# Reading the interface of a minibinder against a DUF2846 protein

The target is a DUF2846 domain-containing protein from Burkholderiales, possibly just one domain of it.

Target sequence: MRFMKLATVLSIAIALTGCASGVKHKDMESSIPALQADKGRIYFFRSSSMFGAAIQPSITLDGQKVGDSKPGGFFFVDSNIGNHEVATSTEVEKKLTFTLEKGEVKYVKTSPSFGIMVGRIIPELANAEEAKKELPDLSYTGTATTK

Starting 94-residue binder: QSEEFKLMEELSDKLNKLVKKENKKNQDEAIKIINKLADKFVKRSKDGKKKKKIKKYKNRLISLVRQILKHSGAPPLDRIMMEIFFTQQQMIAA

The target's site comprises two loop segments, Ser49–Gly52 and Phe114–Gly119, the second flanked by strand residues Ser113 and Arg120. They offer greasy side chains alongside polar backbone. The binder faces them with helix 1 (including positions 5–20) and helix 4 (including 75–92).

All structures and binding effects here are calculated, and only experiments could confirm them. Each round mutates the best design so far and is compared with it.

## Round 1: Ser12→Asn + Asn16→Asp

What happens when two polar residues on helix 1 change?

Prediction: The variant comes out behind. Asn12 adds a hydrogen bond to the target's Gly115 backbone, but binder Gln88 loses its own, suggesting competition. Asp16 gains a bond to target Ser113 and keeps one to the Phe114 backbone, but stops packing against that residue.

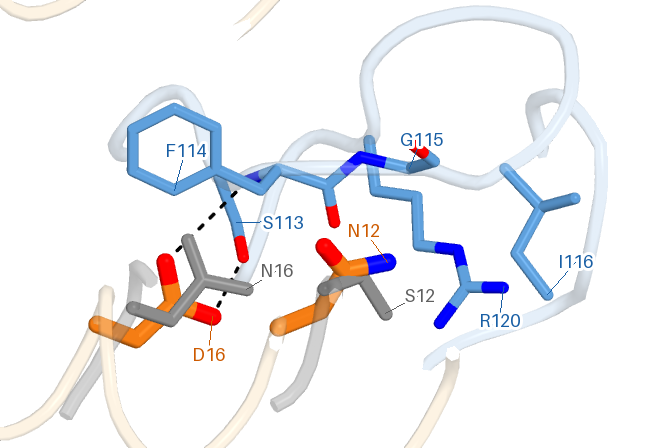
Ser12→Asn + Asn16→Asp near target Ser113–Ile116, with old side chains gray, new ones orange and target residues blue. The close-ups each come from a single predicted structure, whose polar contacts are dashed; only those that persist from model to model count as bonds in the text.

## Round 2: Ser12→Asn + Gln89→Thr

How does Asn12 fare alongside a shorter residue on helix 4?

Prediction: It falls far behind, with no reliable binding pose. Ser12 lay against target Phe114 and Gly115, while Gln89 bonded to the Ile116 backbone. Crowding at position 12 is one possible cause.

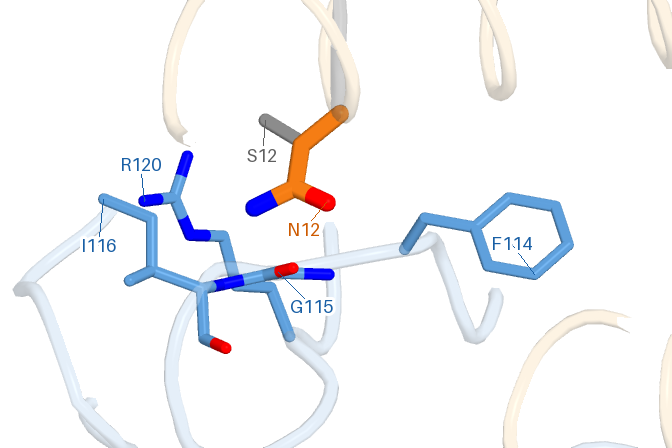
Ser12→Asn, overlaid on the earlier design's pose, near target Phe114–Ile116.

## Round 3: Leu15→Arg + Lys20→Tyr

What if helix 1's positive charge moves?

Prediction: This design lands far behind, and its placement is uncertain. Leu15 covered target Phe114, and Lys20 formed a salt bridge with target Glu124. Arginine is a less greasy cover, and tyrosine cannot supply that charge.

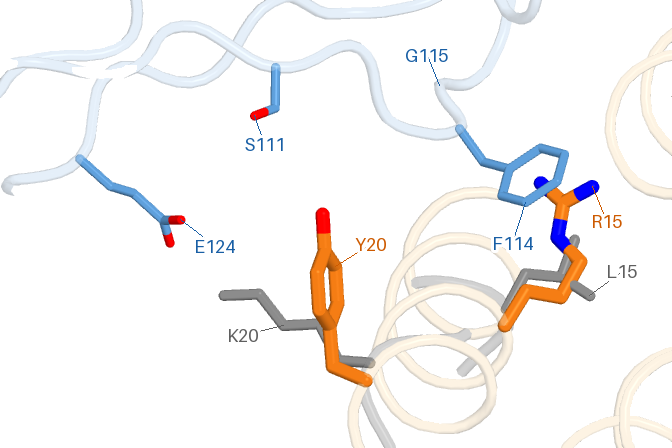
Leu15→Arg + Lys20→Tyr, overlaid on the earlier design's pose, near target Phe114 and Glu124.

## Round 4: Met82→Asn + Phe85→Gln

What do amides do in place of two hydrophobic residues on helix 4?

Prediction: They come out far ahead, making this the best design so far. Met82 only packed on target Met50 and Phe51; Asn82 keeps Phe51 and bonds to the Met50 and Gly52 backbone. Gln85 retains phenylalanine's contacts with target Phe114 and Val118, reaches Gly119 and bonds to the Gly115 backbone.

Binder Asp78 also gains a Met50 backbone bond, though Gln89 loses its bond to Ile116. The pair probably succeeds by satisfying exposed loop backbone, which hydrophobic side chains cannot do.

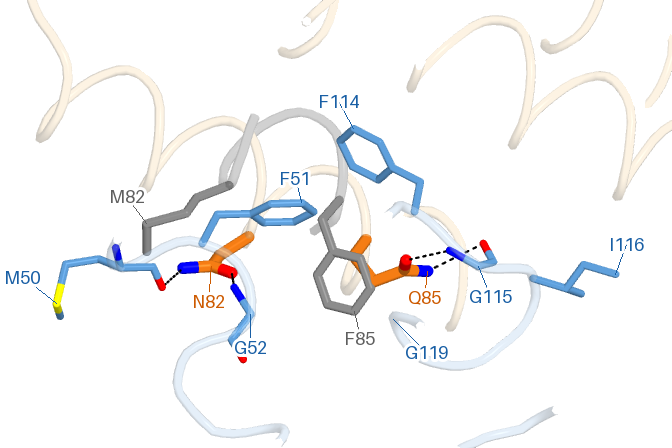
Met82→Asn + Phe85→Gln near target Met50–Gly52, Phe114 and Gly115.

## Round 5: Gln88→Lys + Gln89→Thr

Does it matter which polar residues sit farther along helix 4?

Prediction: The designs finish about level, so neither mutation is kept. Lys88, also a long hydrogen-bond donor, reproduces glutamine's bonds to the target's Gly115 and Ile116 backbone. Thr89 packs on and bonds to Met117, which Gln89 only grazed, without a net gain.

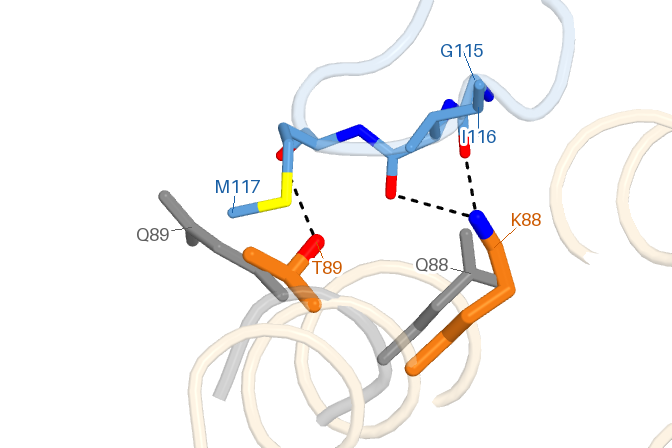
Gln88→Lys + Gln89→Thr beside target Gly115–Met117.

## Round 6: Asp78→Asn + Asn82→Leu

How does the target's Ser49–Gly52 loop respond to less polar partners?

Prediction: The variant drops far behind. Asn78 still bonds to Ser49 but gives up aspartate's bond to the Met50 backbone. Leu82's side chain cannot hydrogen-bond and only brushes the loop, so most polar anchoring there disappears.

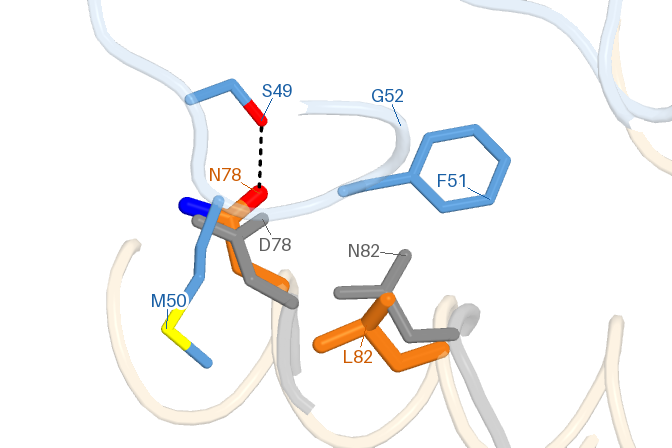
Asp78→Asn + Asn82→Leu beside target Ser49–Gly52.

## Round 7: Glu9→Asp + Leu15→Lys

What follows from a shorter acid and a new lysine on helix 1?

Prediction: The pair comes out behind. Asp9 preserves the salt bridge to target Arg120 but loses glutamate's packing on Ile116. Lys15 still touches Phe114, although a charged side chain probably suits that ring less than leucine.

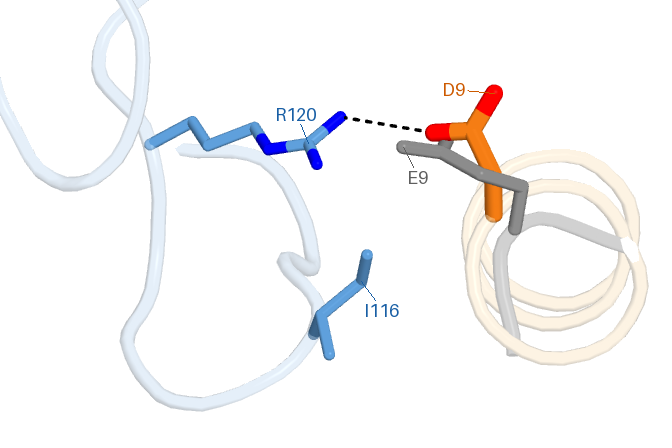
Glu9→Asp near target Ile116 and Arg120.

## Round 8: Ser12→Thr + Met81→Phe + Gln88→Asn

What does resizing residues on both helices do?

Prediction: It puts the design far behind. Thr12 adds target Ile116, and Phe81 spreads beyond Phe51 and Phe114 to Gly52, Ile55 and Ser113. However, the shorter Asn88 misses Gly115, and binder Asp78 and Asn82 lose their Met50 bonds. The extra bulk may displace the loop's polar partners.

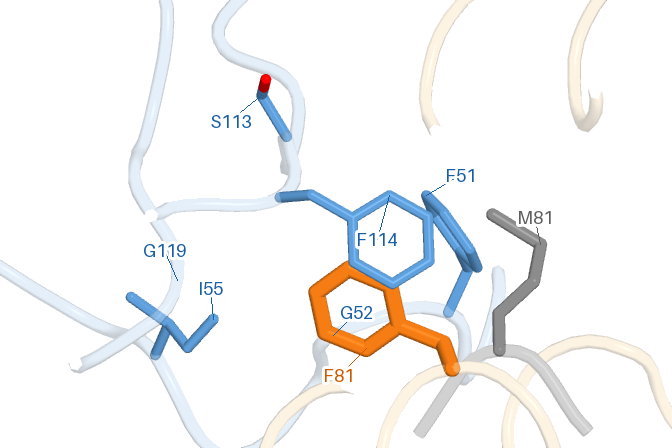
Met81→Phe among target Phe51, Gly52, Ile55 and Phe114.

## Round 9: Glu9→Leu + Leu15→Tyr

How do leucine and an aromatic ring fare on helix 1?

Prediction: They finish far behind. Leu9 keeps the packing on target Ile116 but cannot form the Arg120 salt bridge. Tyr15 contacts Phe114 as leucine did, while binder Gln88 loses its Gly115 bond.

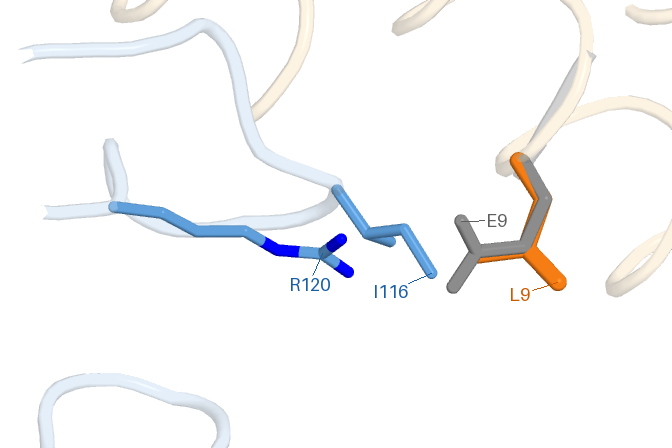
Glu9→Leu near target Ile116 and Arg120.

## Round 10: Asn16→Tyr + Asp78→Lys

What if both helices present larger side chains?

Prediction: Far behind is the result, with no dependable pose. Asn16 bonded to target Ser113 and Phe114, and Asp78 to Ser49 and Met50. Tyrosine's bulk or lysine's reversed charge could disrupt these short-range pairings.

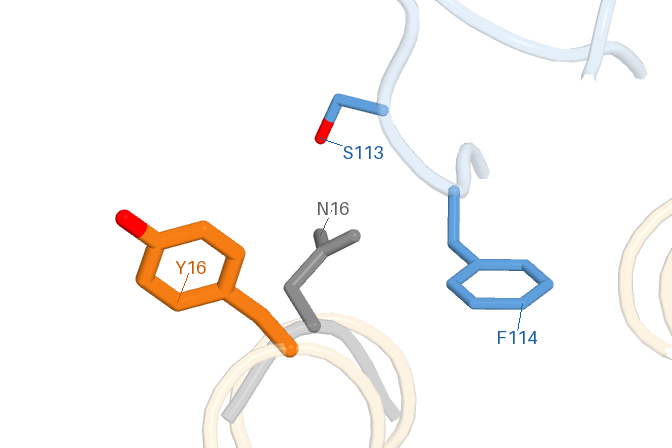
Asn16→Tyr, overlaid on the earlier design's pose, beside target Ser113 and Phe114.

## Round 11: Glu9→Tyr + Asp78→Ser

How do hydroxyl groups compare with these two acids?

Prediction: The hydroxyl version comes out far behind. Tyr9 has little contact with target Ile116 or Arg120, and the salt bridge is gone. Ser78 still rests against Met50 and Phe51 but makes none of aspartate's hydrogen bonds.

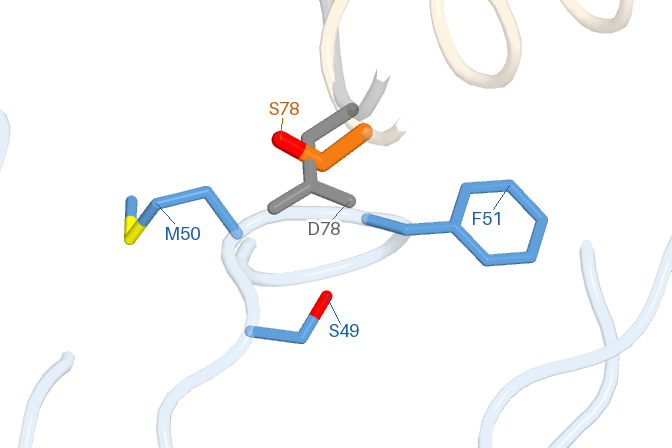
Asp78→Ser beside target Ser49–Phe51.

## Round 12: Gln85→Val + Gln88→Leu

What do aliphatic residues do opposite the target's Phe114 loop?

Prediction: They leave the design far behind. Val85 touches only Phe114, and Leu88 makes no lasting contact. The glutamines' bonds to Gly115 and Ile116 vanish, as does binder Glu9's salt bridge. This loop seems to need backbone partners despite its greasy sequence.

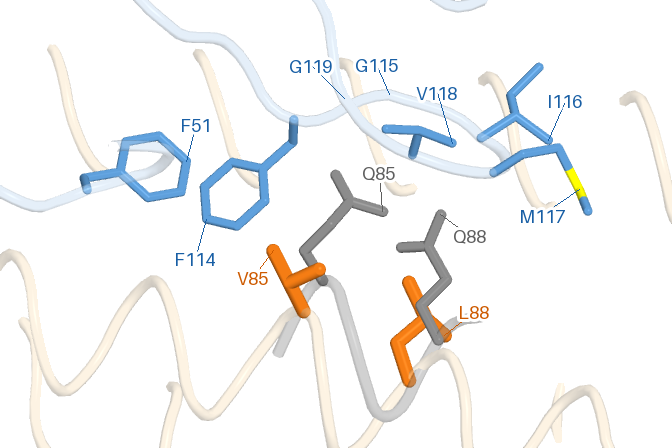
Gln85→Val + Gln88→Leu beside target Phe114–Gly119.

## Round 13: Asp78→Glu + Asn82→Gln

What if each side chain keeps its chemistry but grows by one carbon?

Prediction: The longer pair falls far behind. Glu78 retains the bonds to target Ser49 and Met50, but Gln82 loses asparagine's backbone bonds and scarcely meets the loop. Binder Gln88 also releases Ile116. Length appears to matter as well as polarity.

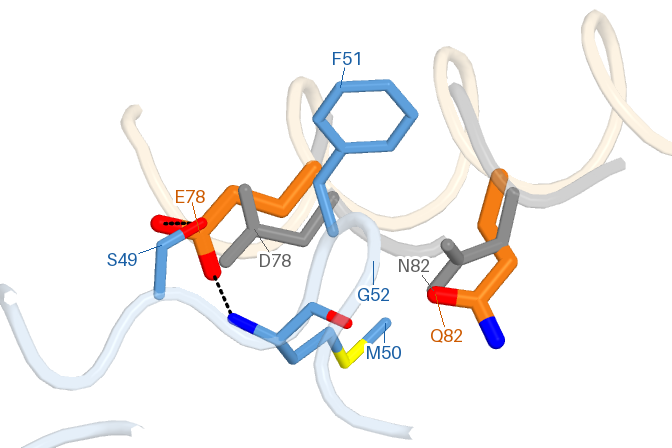
Asp78→Glu + Asn82→Gln beside target Ser49–Gly52.

## Round 14: Asn16→Asp + Gln89→Ser

How does Asp16 fare with a small polar residue at 89?

Prediction: The variant roughly ties and is not carried forward. Asp16 preserves asparagine's bonds to target Ser113 and Phe114, while Ser89 adds one to the Met117 backbone. This hints that Asn12 was the greater burden in round 1, though the surrounding design differs.

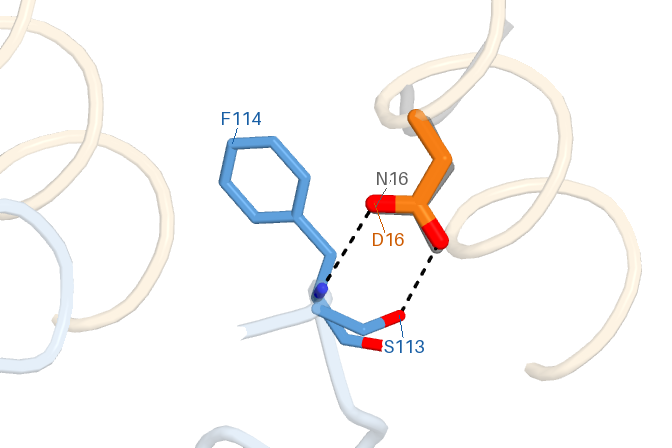
Asn16→Asp beside target Ser113 and Phe114.

## Round 15: Leu15→Arg + Met81→Asn + Ile84→Leu

What happens when the residues around target Phe114 change together?

Prediction: The design ends far behind, without a trustworthy pose. All three original residues packed on Phe114, and Met81 also touched Phe51. Arginine and asparagine plausibly spoil this hydrophobic pocket.

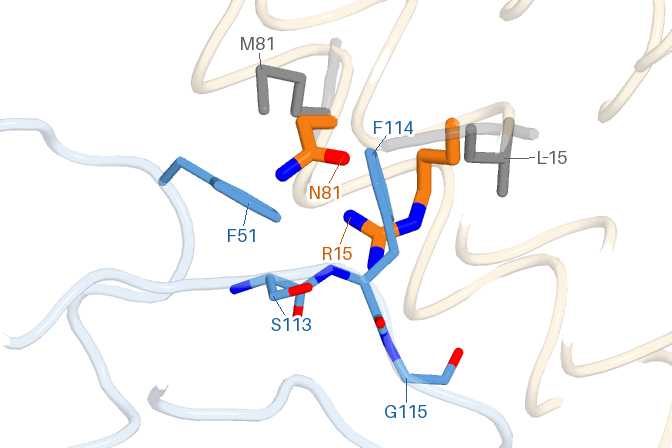
Leu15→Arg + Met81→Asn, overlaid on the earlier design's pose, near target Phe51 and Phe114.

## Round 16: Val19→Ile + Ile84→Met + Gln85→Phe

How does a different hydrophobic lining around target Phe114 perform?

Prediction: It comes out behind. Ile19 adds target Phe51, and Met84 keeps the Phe114 contact. Phe85 reaches Ile55 but forfeits the Gly115 backbone bond, and binder Glu9 loses its salt bridge. The new packing apparently fails to repay those losses.

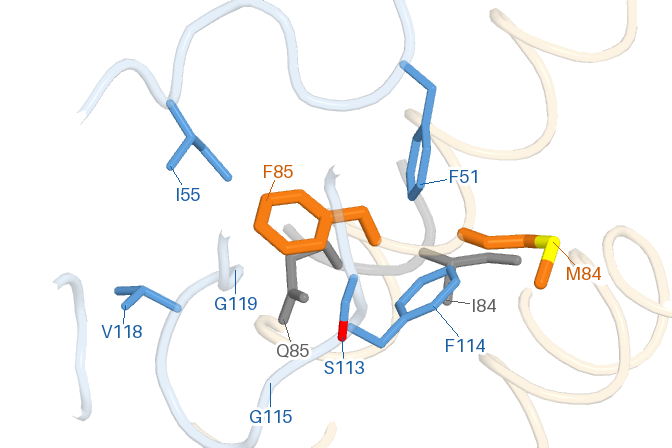
Ile84→Met + Gln85→Phe near target Ile55, Phe114 and Gly115.

## Round 17: Phe5→Tyr + Pro75→Lys + Gln89→Thr

What comes of changing the edges of the interface?

Prediction: This variant comes out ahead and is kept. Tyr5 packs on target Ile116, which Phe5 no longer touched steadily. Thr89 packs on Met117 and bonds to its backbone, while position 75 makes no lasting contact before or after. Thr89 made the same contacts in round 5 without an overall gain, so no single mutation can take the credit.

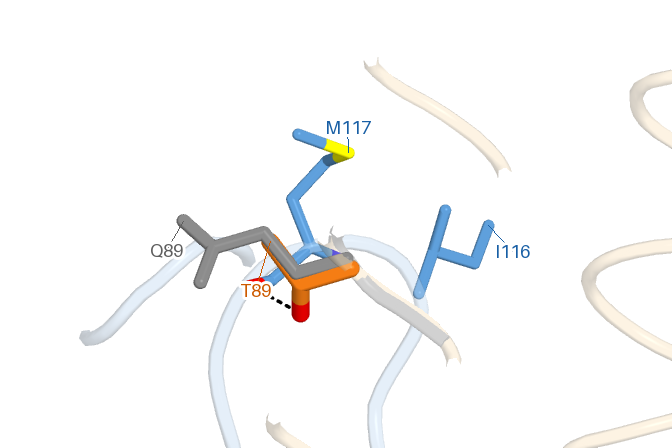
Gln89→Thr beside target Ile116 and Met117.

## The resulting design

The overall best carries Phe5→Tyr + Pro75→Lys + Met82→Asn + Phe85→Gln + Gln89→Thr. It comes out far ahead of the start in the prediction, with a confidently modelled interface.

Final sequence: QSEEYKLMEELSDKLNKLVKKENKKNQDEAIKIINKLADKFVKRSKDGKKKKKIKKYKNRLISLVRQILKHSGAKPLDRIMNEIQFTQTQMIAA

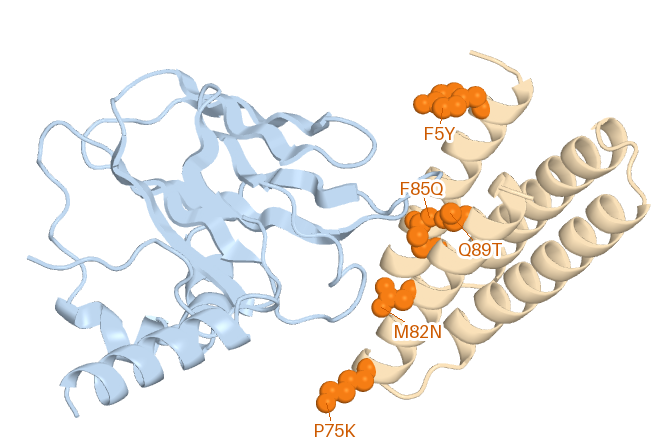
The final complex, with the target pale blue, the binder pale orange and side chains that differ from the start as orange spheres.

## What this target wants

The predictions favor hydrophobic cover for the target's greasy side chains and well-placed polar partners for its backbone. Because mutations came in groups, individual preferences remain inferences.

Binder Leu15, Val19, Met81 and Ile84 surround target Phe114, while Tyr5, Met8 and Ile92 cover Ile116. Short, polar Asp78 and Asn82 anchor the target's Ser49–Gly52 loop. Gln85 and a long donor at 88, glutamine or lysine, meet the Gly115–Ile116 backbone. Glu9 supplies both reach to Ile116 and charge for Arg120. Binder position 12 appears to suit a small serine, 16 accepts asparagine or aspartate, and 89 tolerates several polar residues.

The predictions argue against charge at binder position 15, extra bulk at 12 or 81, longer side chains at 78 and 82 together, and trading backbone hydrogen bonds at 82, 85 or 88 for hydrophobic packing.